# Side-chain choices in a minibinder against an Aequorivita STAS/SEC14 domain-containing protein

The target, a STAS/SEC14 domain-containing protein from Aequorivita: MISSFTLADNIIGFIVDGPYDEGSVEKIQIEVNNKLEVYDKVSLYIEDTINADISLKAVIKSLPFKIKTGNRFDRVAVVTDRKWLQIVSTLEKLFFNAELRIFPTQQRLDAIQWISH

The starting binder, 76 residues long: PSFQERALSLLKYIVDNVDSPEDILKALEKIAKAAIKADKAGSEEERDRIMEDLLEELENSESPEIAKAAKEFRAQ

Structure prediction before any mutation:
């Protein structure tokens, strides 16, 4: 299951606590695009849990959208303990125009504090 | 094209043409390491060399699927 939540008007969060496939990516992209209709830039918080079942193929195929949209992001916080997701996020950090930081799950509160400023 | 554009195109090609998730992850690690080096590079000549080294490494991969995909990518 993917839960979405709003930390602030221009900050949207996602928690991945189940299957994550290409359909999941499309849903997230729609929610992000909806926020971008109202705000020039948005910040993202994305966290996965131990219950997440994340498709590598889906994550990699989402990169072009994120890079194309990168100038519309302010800050991106990625909260994960999965090493392969940390590697993908490192590529995103190098390819984005936005500030991206990767946090282990025990530093979730640091991630929330950072994304808010 | 920039290093970033070439690296993304390579990764996309691998994902589209390699079935093994484990093999894709290994290639991803190598592409990420090359991207880190390229970010620190001081010239386009240095970034071109980093890309060439990456392609050579992938072409010599223990994974036949990765090696084949890398050779096909270069031939484009």
């Amino acid at each position: 299951m993917i839960s979405s939540f709003t930390l602030a008007d221009n900050i949207i969060g996602f928690i991945v606590d189940g299957p994550y496939d290409e359909g999941s990516v499309e849903k997230i992209q729609i929610e992000v695009n909806n926020k971008l209709e109202v705000y020039d830039k948005v910040s993202l918080y994305i966290e996965d849990t131990i219950n997440a079942d994340i498709s590598l193929k889906a994550v990699i195929k989402s990169l072009p959208f994120k890079i194309k949209t990168g100038n519309r992001f302010d800050r991106v916080a990625v909260v994960t303990d999965r090493k392969w997701l940390q590697i993908v996020s490192t590529l995103e950090k190098l390819f984005f125009n936005a500030e991206l930081r990767i946090f282990p799950t025990q530093q979730r509160l640091d991630a929330i504090q950072w994304i808010s400023h | 094209p920039s290093f970033q554009e070439r690296a993304l195109s390579l990764l996309k090609y691998i994902v589209d043409n390699v079935d093994s998730p484990e093999d894709i992850l290994k290639a991803l690690e190598k592409i990420a390491k090359a991207a880190i080096k390229a970010d620190k590079a001081g010239s386009e000549e240095e970034r071109d060399r980093i890309m060439e080294d990456l392609l050579e490494e992938l072409e010599n991969s223990e994974s036949p699927e990765i090696a084949k995909a890398a050779k096909e990518f270069r031939a484009q």

The site was a mostly hydrophobic, helical surface. Binder helix 1 lay against target I60, L63 and I67, with K57 and K61 alongside, and reached F95. Helix 2 covered target L56 and the stretch from W84 to F95. All binder positions discussed here fall below 40, and all target positions are 56 or higher.

Structures and binding effects alike came from computation, so none of this is an experimental result. Each candidate was built on the template, meaning the best design so far, and its mutations were kept only if it ranked higher.

## 1. A32E

Honestly, the A32E mutant looked like a big improvement in predicted binding, and it became the template. The alanine on helix 2 had touched target L91, whereas glutamate reached I87 and T90, and binder I31 picked up L91. Glutamate plausibly suited this spot by offering a carbon stem to the isoleucine and a polar tip to the threonine. The gain came despite losses elsewhere, including the salt bridge from binder D16 to target K61.

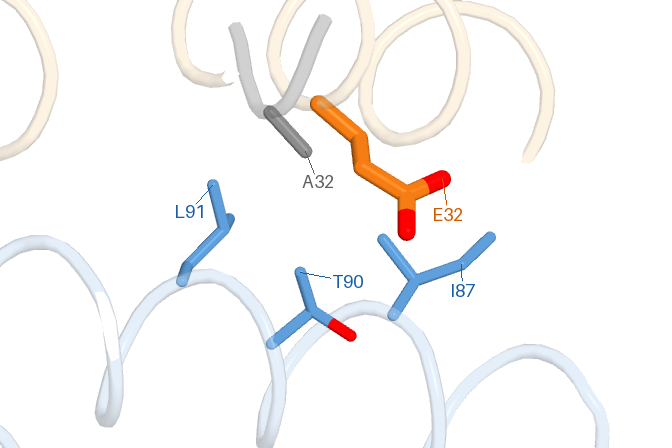
A32E with the old side chain in gray, the new one in orange, and target I87, T90 and L91 in blue. Each close-up shows one of several predicted models, with close polar atoms joined by dashes; a bond that most other predictions lack is treated as absent in the text.

## 2. L25E+D39A

Quick pass on L25E+D39A: it seemed binding-neutral in the model, so the template stayed. Glutamate rested on target W84 as leucine had, while alanine at 39 only grazed L94, which aspartate had pressed against. Binder E32 gained a hydrogen bond to T90. Either both positions were tolerant or opposing effects cancelled.

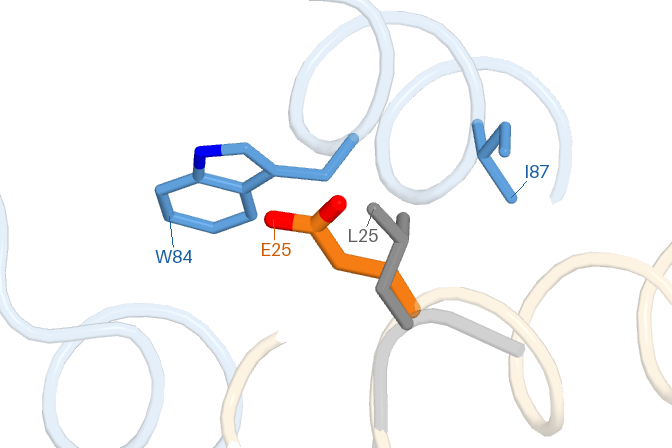
L25E beside target W84 and I87.

## 3. L8F+D16G

With L8F+D16G made, the binder was predicted to bind far worse. Phenylalanine kept target L63 and I67 but traded F95 for P64, and glycine gave up a faint touch on K57 and K61. The ring may have fitted poorly, or the flexible glycine may have loosened helix 1; the pair could not separate these explanations.

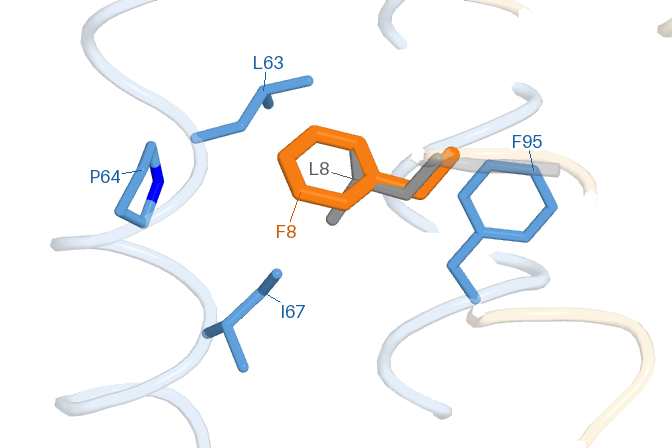
L8F among target L63, P64, I67 and F95.

## 4. D39H

When the binder took on D39H, the result was essentially no change in computed binding, and the mutation was not kept. Histidine leaned on target L94 just as aspartate had, which suggested that this contact did not need a negative charge.

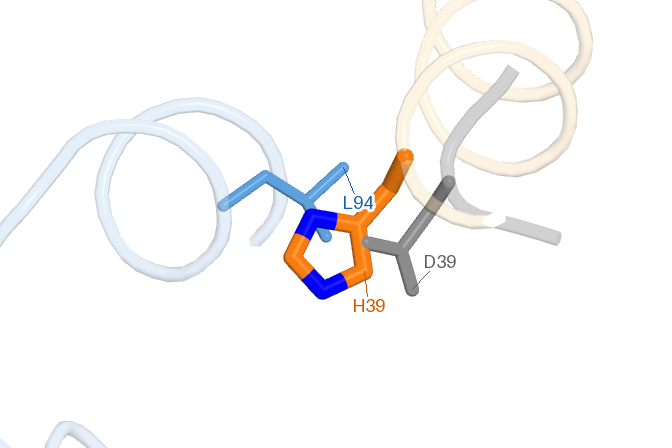
D39H next to target L94.

## 5. E32R

The E32R mutant looked like a big step backward in the predictions. Glutamate had sat against target I87 and T90, but with arginine the binder could not be placed reliably, leaving no new contacts to read. The reversed charge and extra bulk were both possible causes.

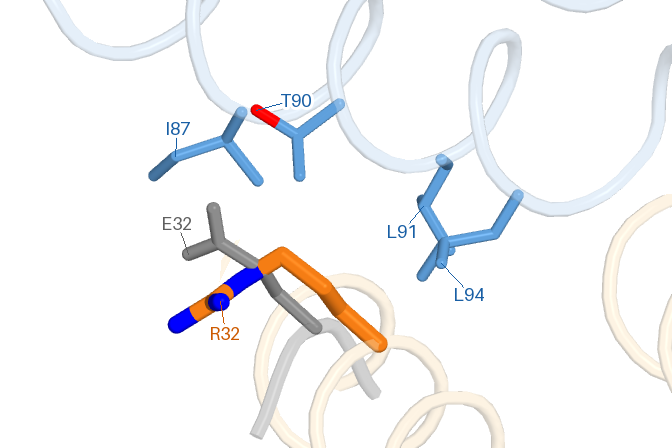
E32R with target I87, T90, L91 and L94.

## 6. I24L+I31W

Quick pass on I24L+I31W: it seemed to hurt modelled binding badly. Binder I24 had contacted target L56 and I31 had contacted L91, but the double mutant gave no trustworthy docked arrangement. Crowding by tryptophan was a reasonable guess, although the changed branching at 24 could also have mattered.

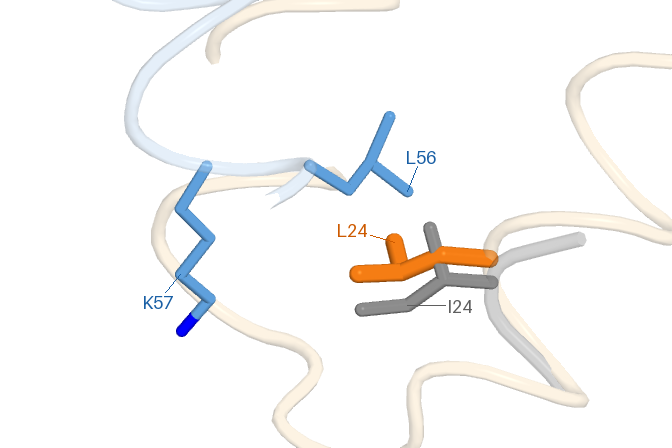
I24L near target L56 and K57.

## 7. Q4I

Once Q4I was made, the binder was expected to bind much worse. Isoleucine still met target F95, and binder E29 gained contact with I87, but I31 came off L91. A more hydrophobic neighbour for an aromatic ring sounds attractive, yet branching close to the backbone may have shifted how the helices sat.

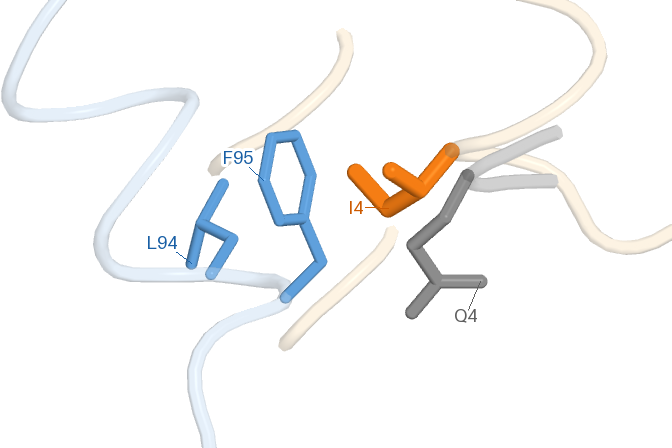
Q4I beside target L94 and F95.

## 8. I24W

Giving the binder I24W resulted in a loss of predicted binding. Tryptophan kept the isoleucine's contact with target L56 and added W84, while binder E32 formed a hydrogen bond to T90. Those additions did not explain the drop; perhaps the large ring was costly to accommodate.

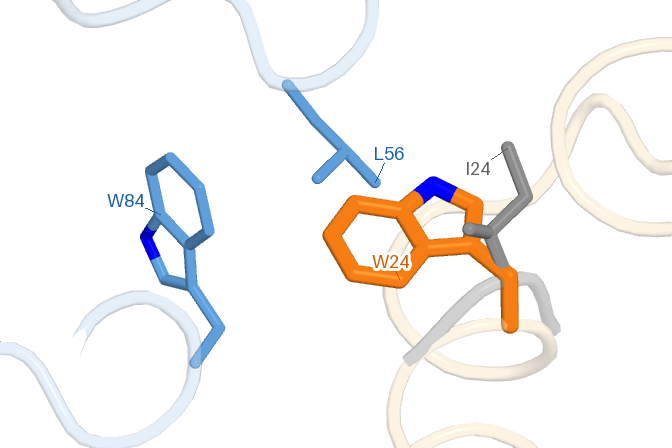
I24W with target L56 and W84.

## 9. A35L

Honestly, the A35L mutant looked like a major setback in the model. Alanine had fitted against target F95, and with leucine no dependable binding geometry emerged. The space that held a methyl group may have been too tight for a branched side chain.

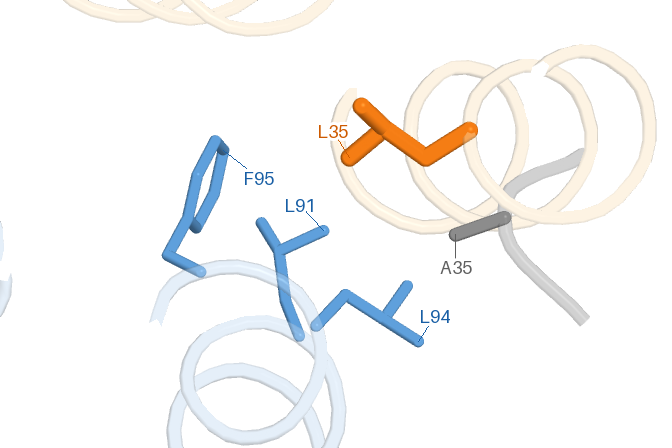
A35L near target L91, L94 and F95.

## 10. E32K

The short version on E32K: it seemed to hurt predicted binding severely. Lysine reached the same target residues as glutamate, I87 and T90, and binder D16 even regained its salt bridge with K61. Taken with the arginine result, this suggested that reach was not enough and that a positive tip was unwelcome at 32.

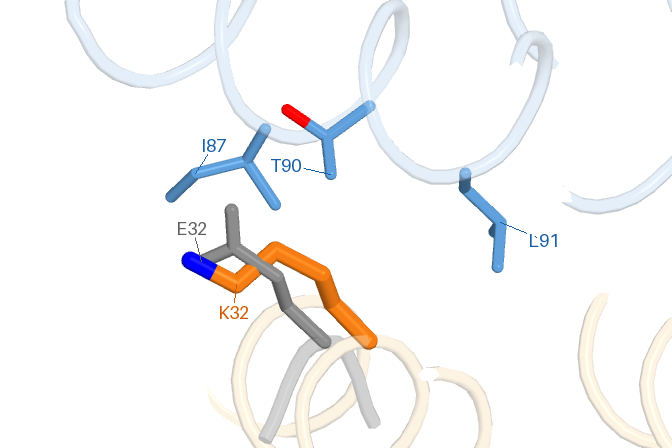
E32K beside target I87, T90 and L91.

## 11. Q4F+D16E

With Q4F+D16E in place, the binder was computed to bind far worse. Phenylalanine added target L94 to the F95 contact that glutamine had made. Glutamate at 16 kept the negative charge but lost the aspartate's marginal contact with K57 and K61. The wider hydrophobic contact did not rescue the pair, and neither mutation could be blamed alone.

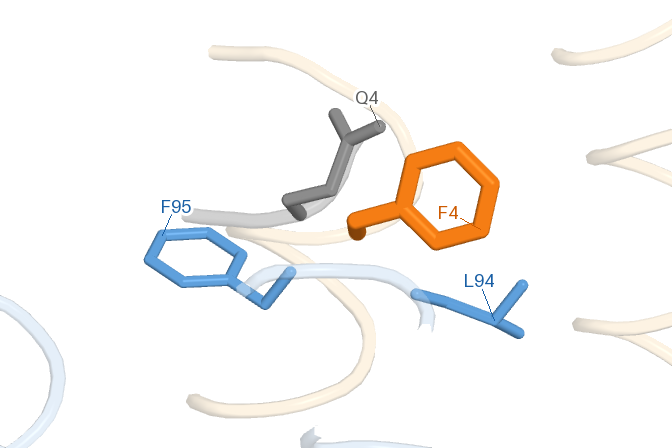
Q4F next to target L94 and F95.

## 12. P21N+E29P

When the binder took on P21N+E29P, predicted binding improved, and this candidate became the template. Asparagine brushed target L56 and K57, where P21 had made no lasting contact. Proline at 29 settled onto I87, whereas glutamate had only skimmed K83 and I87, and binder L25 regained L56.

Proline inside a helix is usually a liability because it cannot donate a backbone hydrogen bond. Here, removing one proline and adding another may have adjusted helix 2 to the surface, but the credit belonged to the pair.

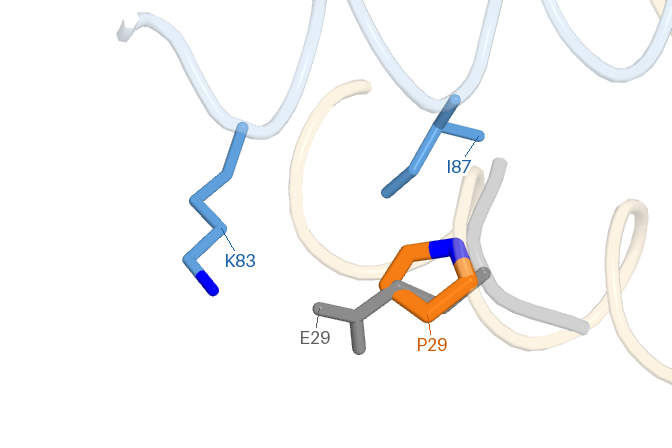
E29P with target K83 and I87.

## 13. K12I

The K12I mutant looked like an improvement in modelled binding and was carried forward as the template. Lysine had held no steady contact, while isoleucine nestled against target I60, K61 and P64. Around it, binder L8 gained P64, V15 gained K61 and D16 recovered its salt bridge, though A7 left F95. A compact hydrophobic group probably filled an unused patch, with the carbon stem of K61 serving as part of that surface.

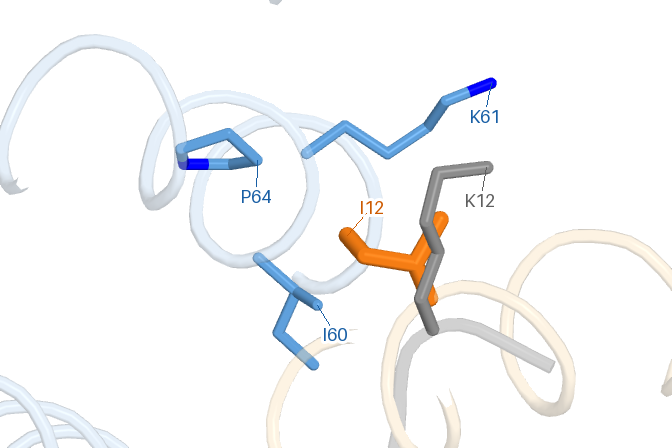
K12I among target I60, K61 and P64.

## 14. Q4H+A35K

Quick pass on Q4H+A35K: it seemed to hurt computed binding. Histidine retained target F95. Alanine at 35 had only grazed L91 and L94 in this template, whereas lysine lay along L94 and F95 and hydrogen-bonded to the L94 backbone. Other contacts appeared too, but binder P29 and E32 both left I87, and L8 left P64. The new interactions may have come at the expense of the existing fit.

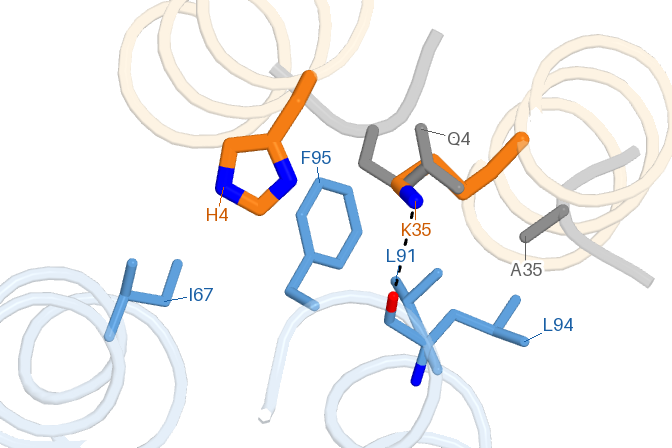
A35K and Q4H with target I67, L91, L94 and F95.

## 15. D16P+I31V

After D16P+I31V, the binder was expected to bind much worse. Proline removed the salt bridge to target K61, while the smaller valine still reached L91. Along helix 1, L8 lost P64, and both L11 and I12 lost I60. That pattern was consistent with proline disturbing the helix, although a contribution from valine could not be excluded.

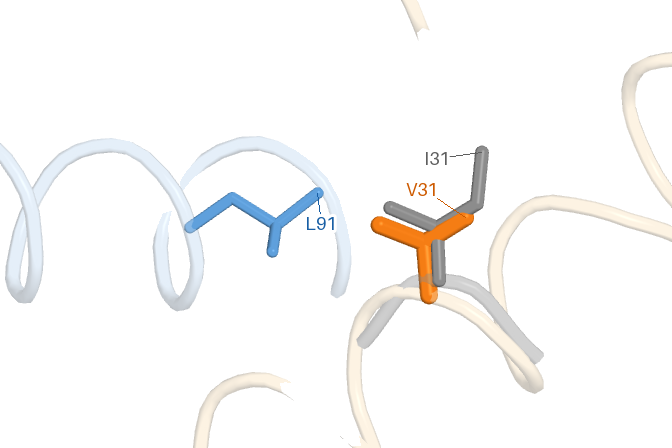
I31V beside target L91.

## 16. P29V

Putting P29V into the binder brought a loss of predicted binding. Proline had sat against target I87, and valine hardly reached it. New contacts from binder N21 to L56, L28 to V88 and A35 to F95 did not compensate. The proline's ring shape or its effect on the backbone apparently supplied something that a similarly small hydrophobic residue could not.

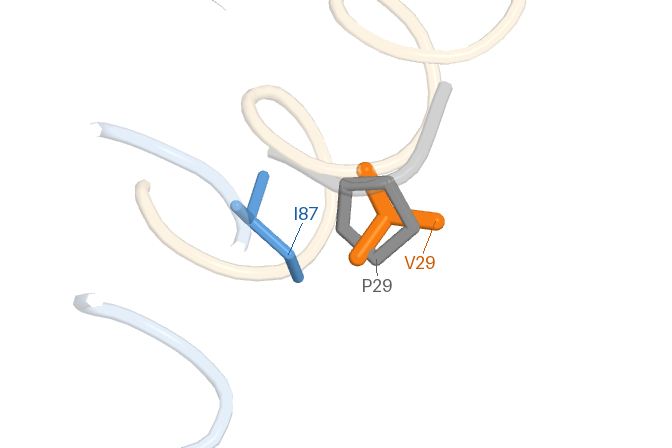
P29V next to target I87.

## 17. E32M

Honestly, the E32M mutant looked like a large step backward in computed binding. In this template, glutamate touched target I87 and T90 and hydrogen-bonded to T90. Methionine lost that bond and I87, lying against T90, L91 and L94 instead. Binder P29 also left I87 and D39 left L94, despite gains elsewhere. With alanine, arginine and lysine also faring poorly, the carboxylate itself seemed important.

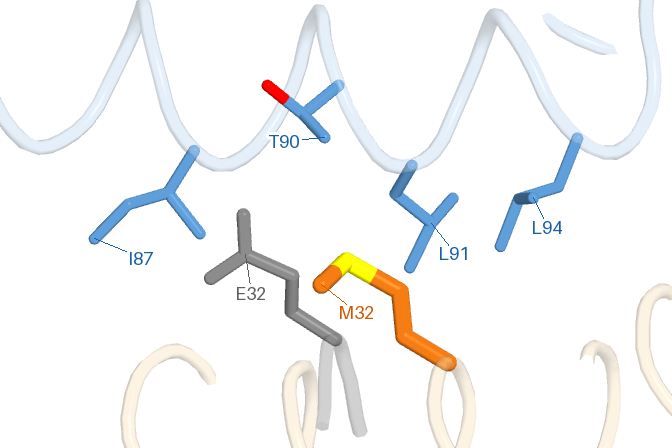
E32M among target I87, T90, L91 and L94.

## 18. Q4F+V15Q

In brief, Q4F+V15Q seemed to hurt predicted binding a great deal. Phenylalanine again added target L94 to F95, and glutamine at 15 kept the valine's partners, K57, I60 and K61. Binder L8 shifted from P64 to F95, and N21 gained L56. A polar amide against I60 may have been costly, but every other candidate that replaced Q4 had also lost ground, so the blame stayed unresolved.

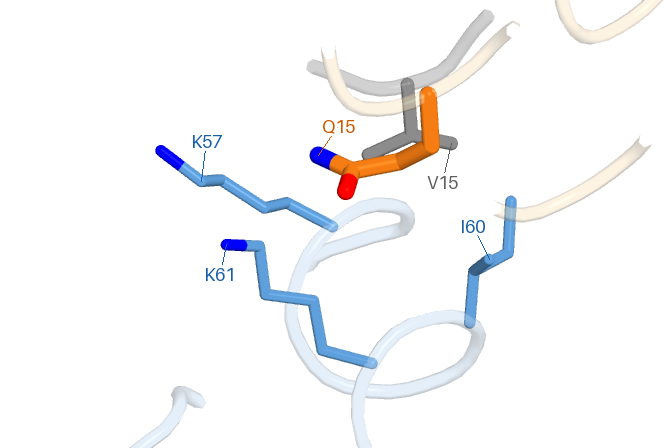
V15Q with target K57, I60 and K61.

## The best design and what this target wants

Candidate 13 ranked highest, carrying K12I+P21N+E29P+A32E. Its predicted binding was far better than that of the start, and its interface was modelled with confidence.

Its sequence: PSFQERALSLLIYIVDNVDSNEDILKALPKIEKAAIKADKAGSEEERDRIMEDLLEELENSESPEIAKAAKEFRAQ

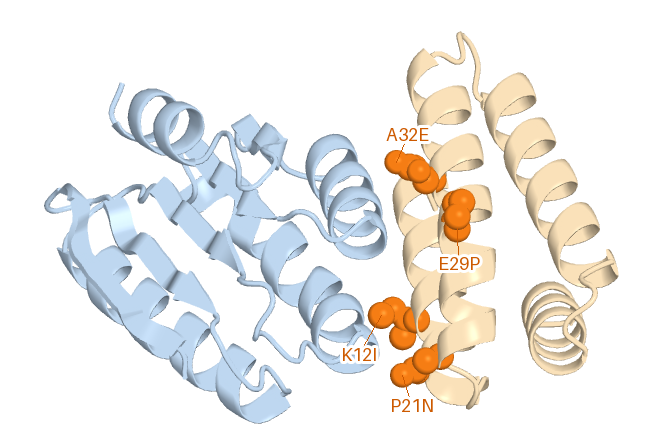
The whole final complex, with the target in pale blue, the binder in pale orange and the side chains that differ from the start as orange spheres.

On helix 1, the predictions favored an aliphatic face of L8, L11, I12 and V15 over the target patch around I60, L63, P64 and I67, with isoleucine preferred to lysine at 12. Polar links bordered it: binder D16 paired with target K61, and the backbone of loop residue V18 hydrogen-bonded to K57. Glutamine remained the best-supported choice at 4, against target F95.

On helix 2, the clearest preference was for glutamate at 32, lying against target I87 and hydrogen-bonding to T90. Around it, the predictions favored proline at 29 against I87, introduced together with N21, and kept medium-sized hydrophobic residues at 24, 25 and 31 to cover target L56, W84 and L91. Alanine was the safest residue at 35, while 39 and possibly 25 appeared tolerant.

The predictions argued against a positive or purely hydrophobic residue at 32, isoleucine at 4, tryptophan at 24, valine at 29 and leucine at 35. Aromatics at 4, 8 or 31, glutamine at 15, helix breakers at 16 and lysine at 35 were suspect too, though seen only in pairs. Larger side chains often touched more of this target and still ranked lower, so an added contact alone was a poor reason to keep a mutation.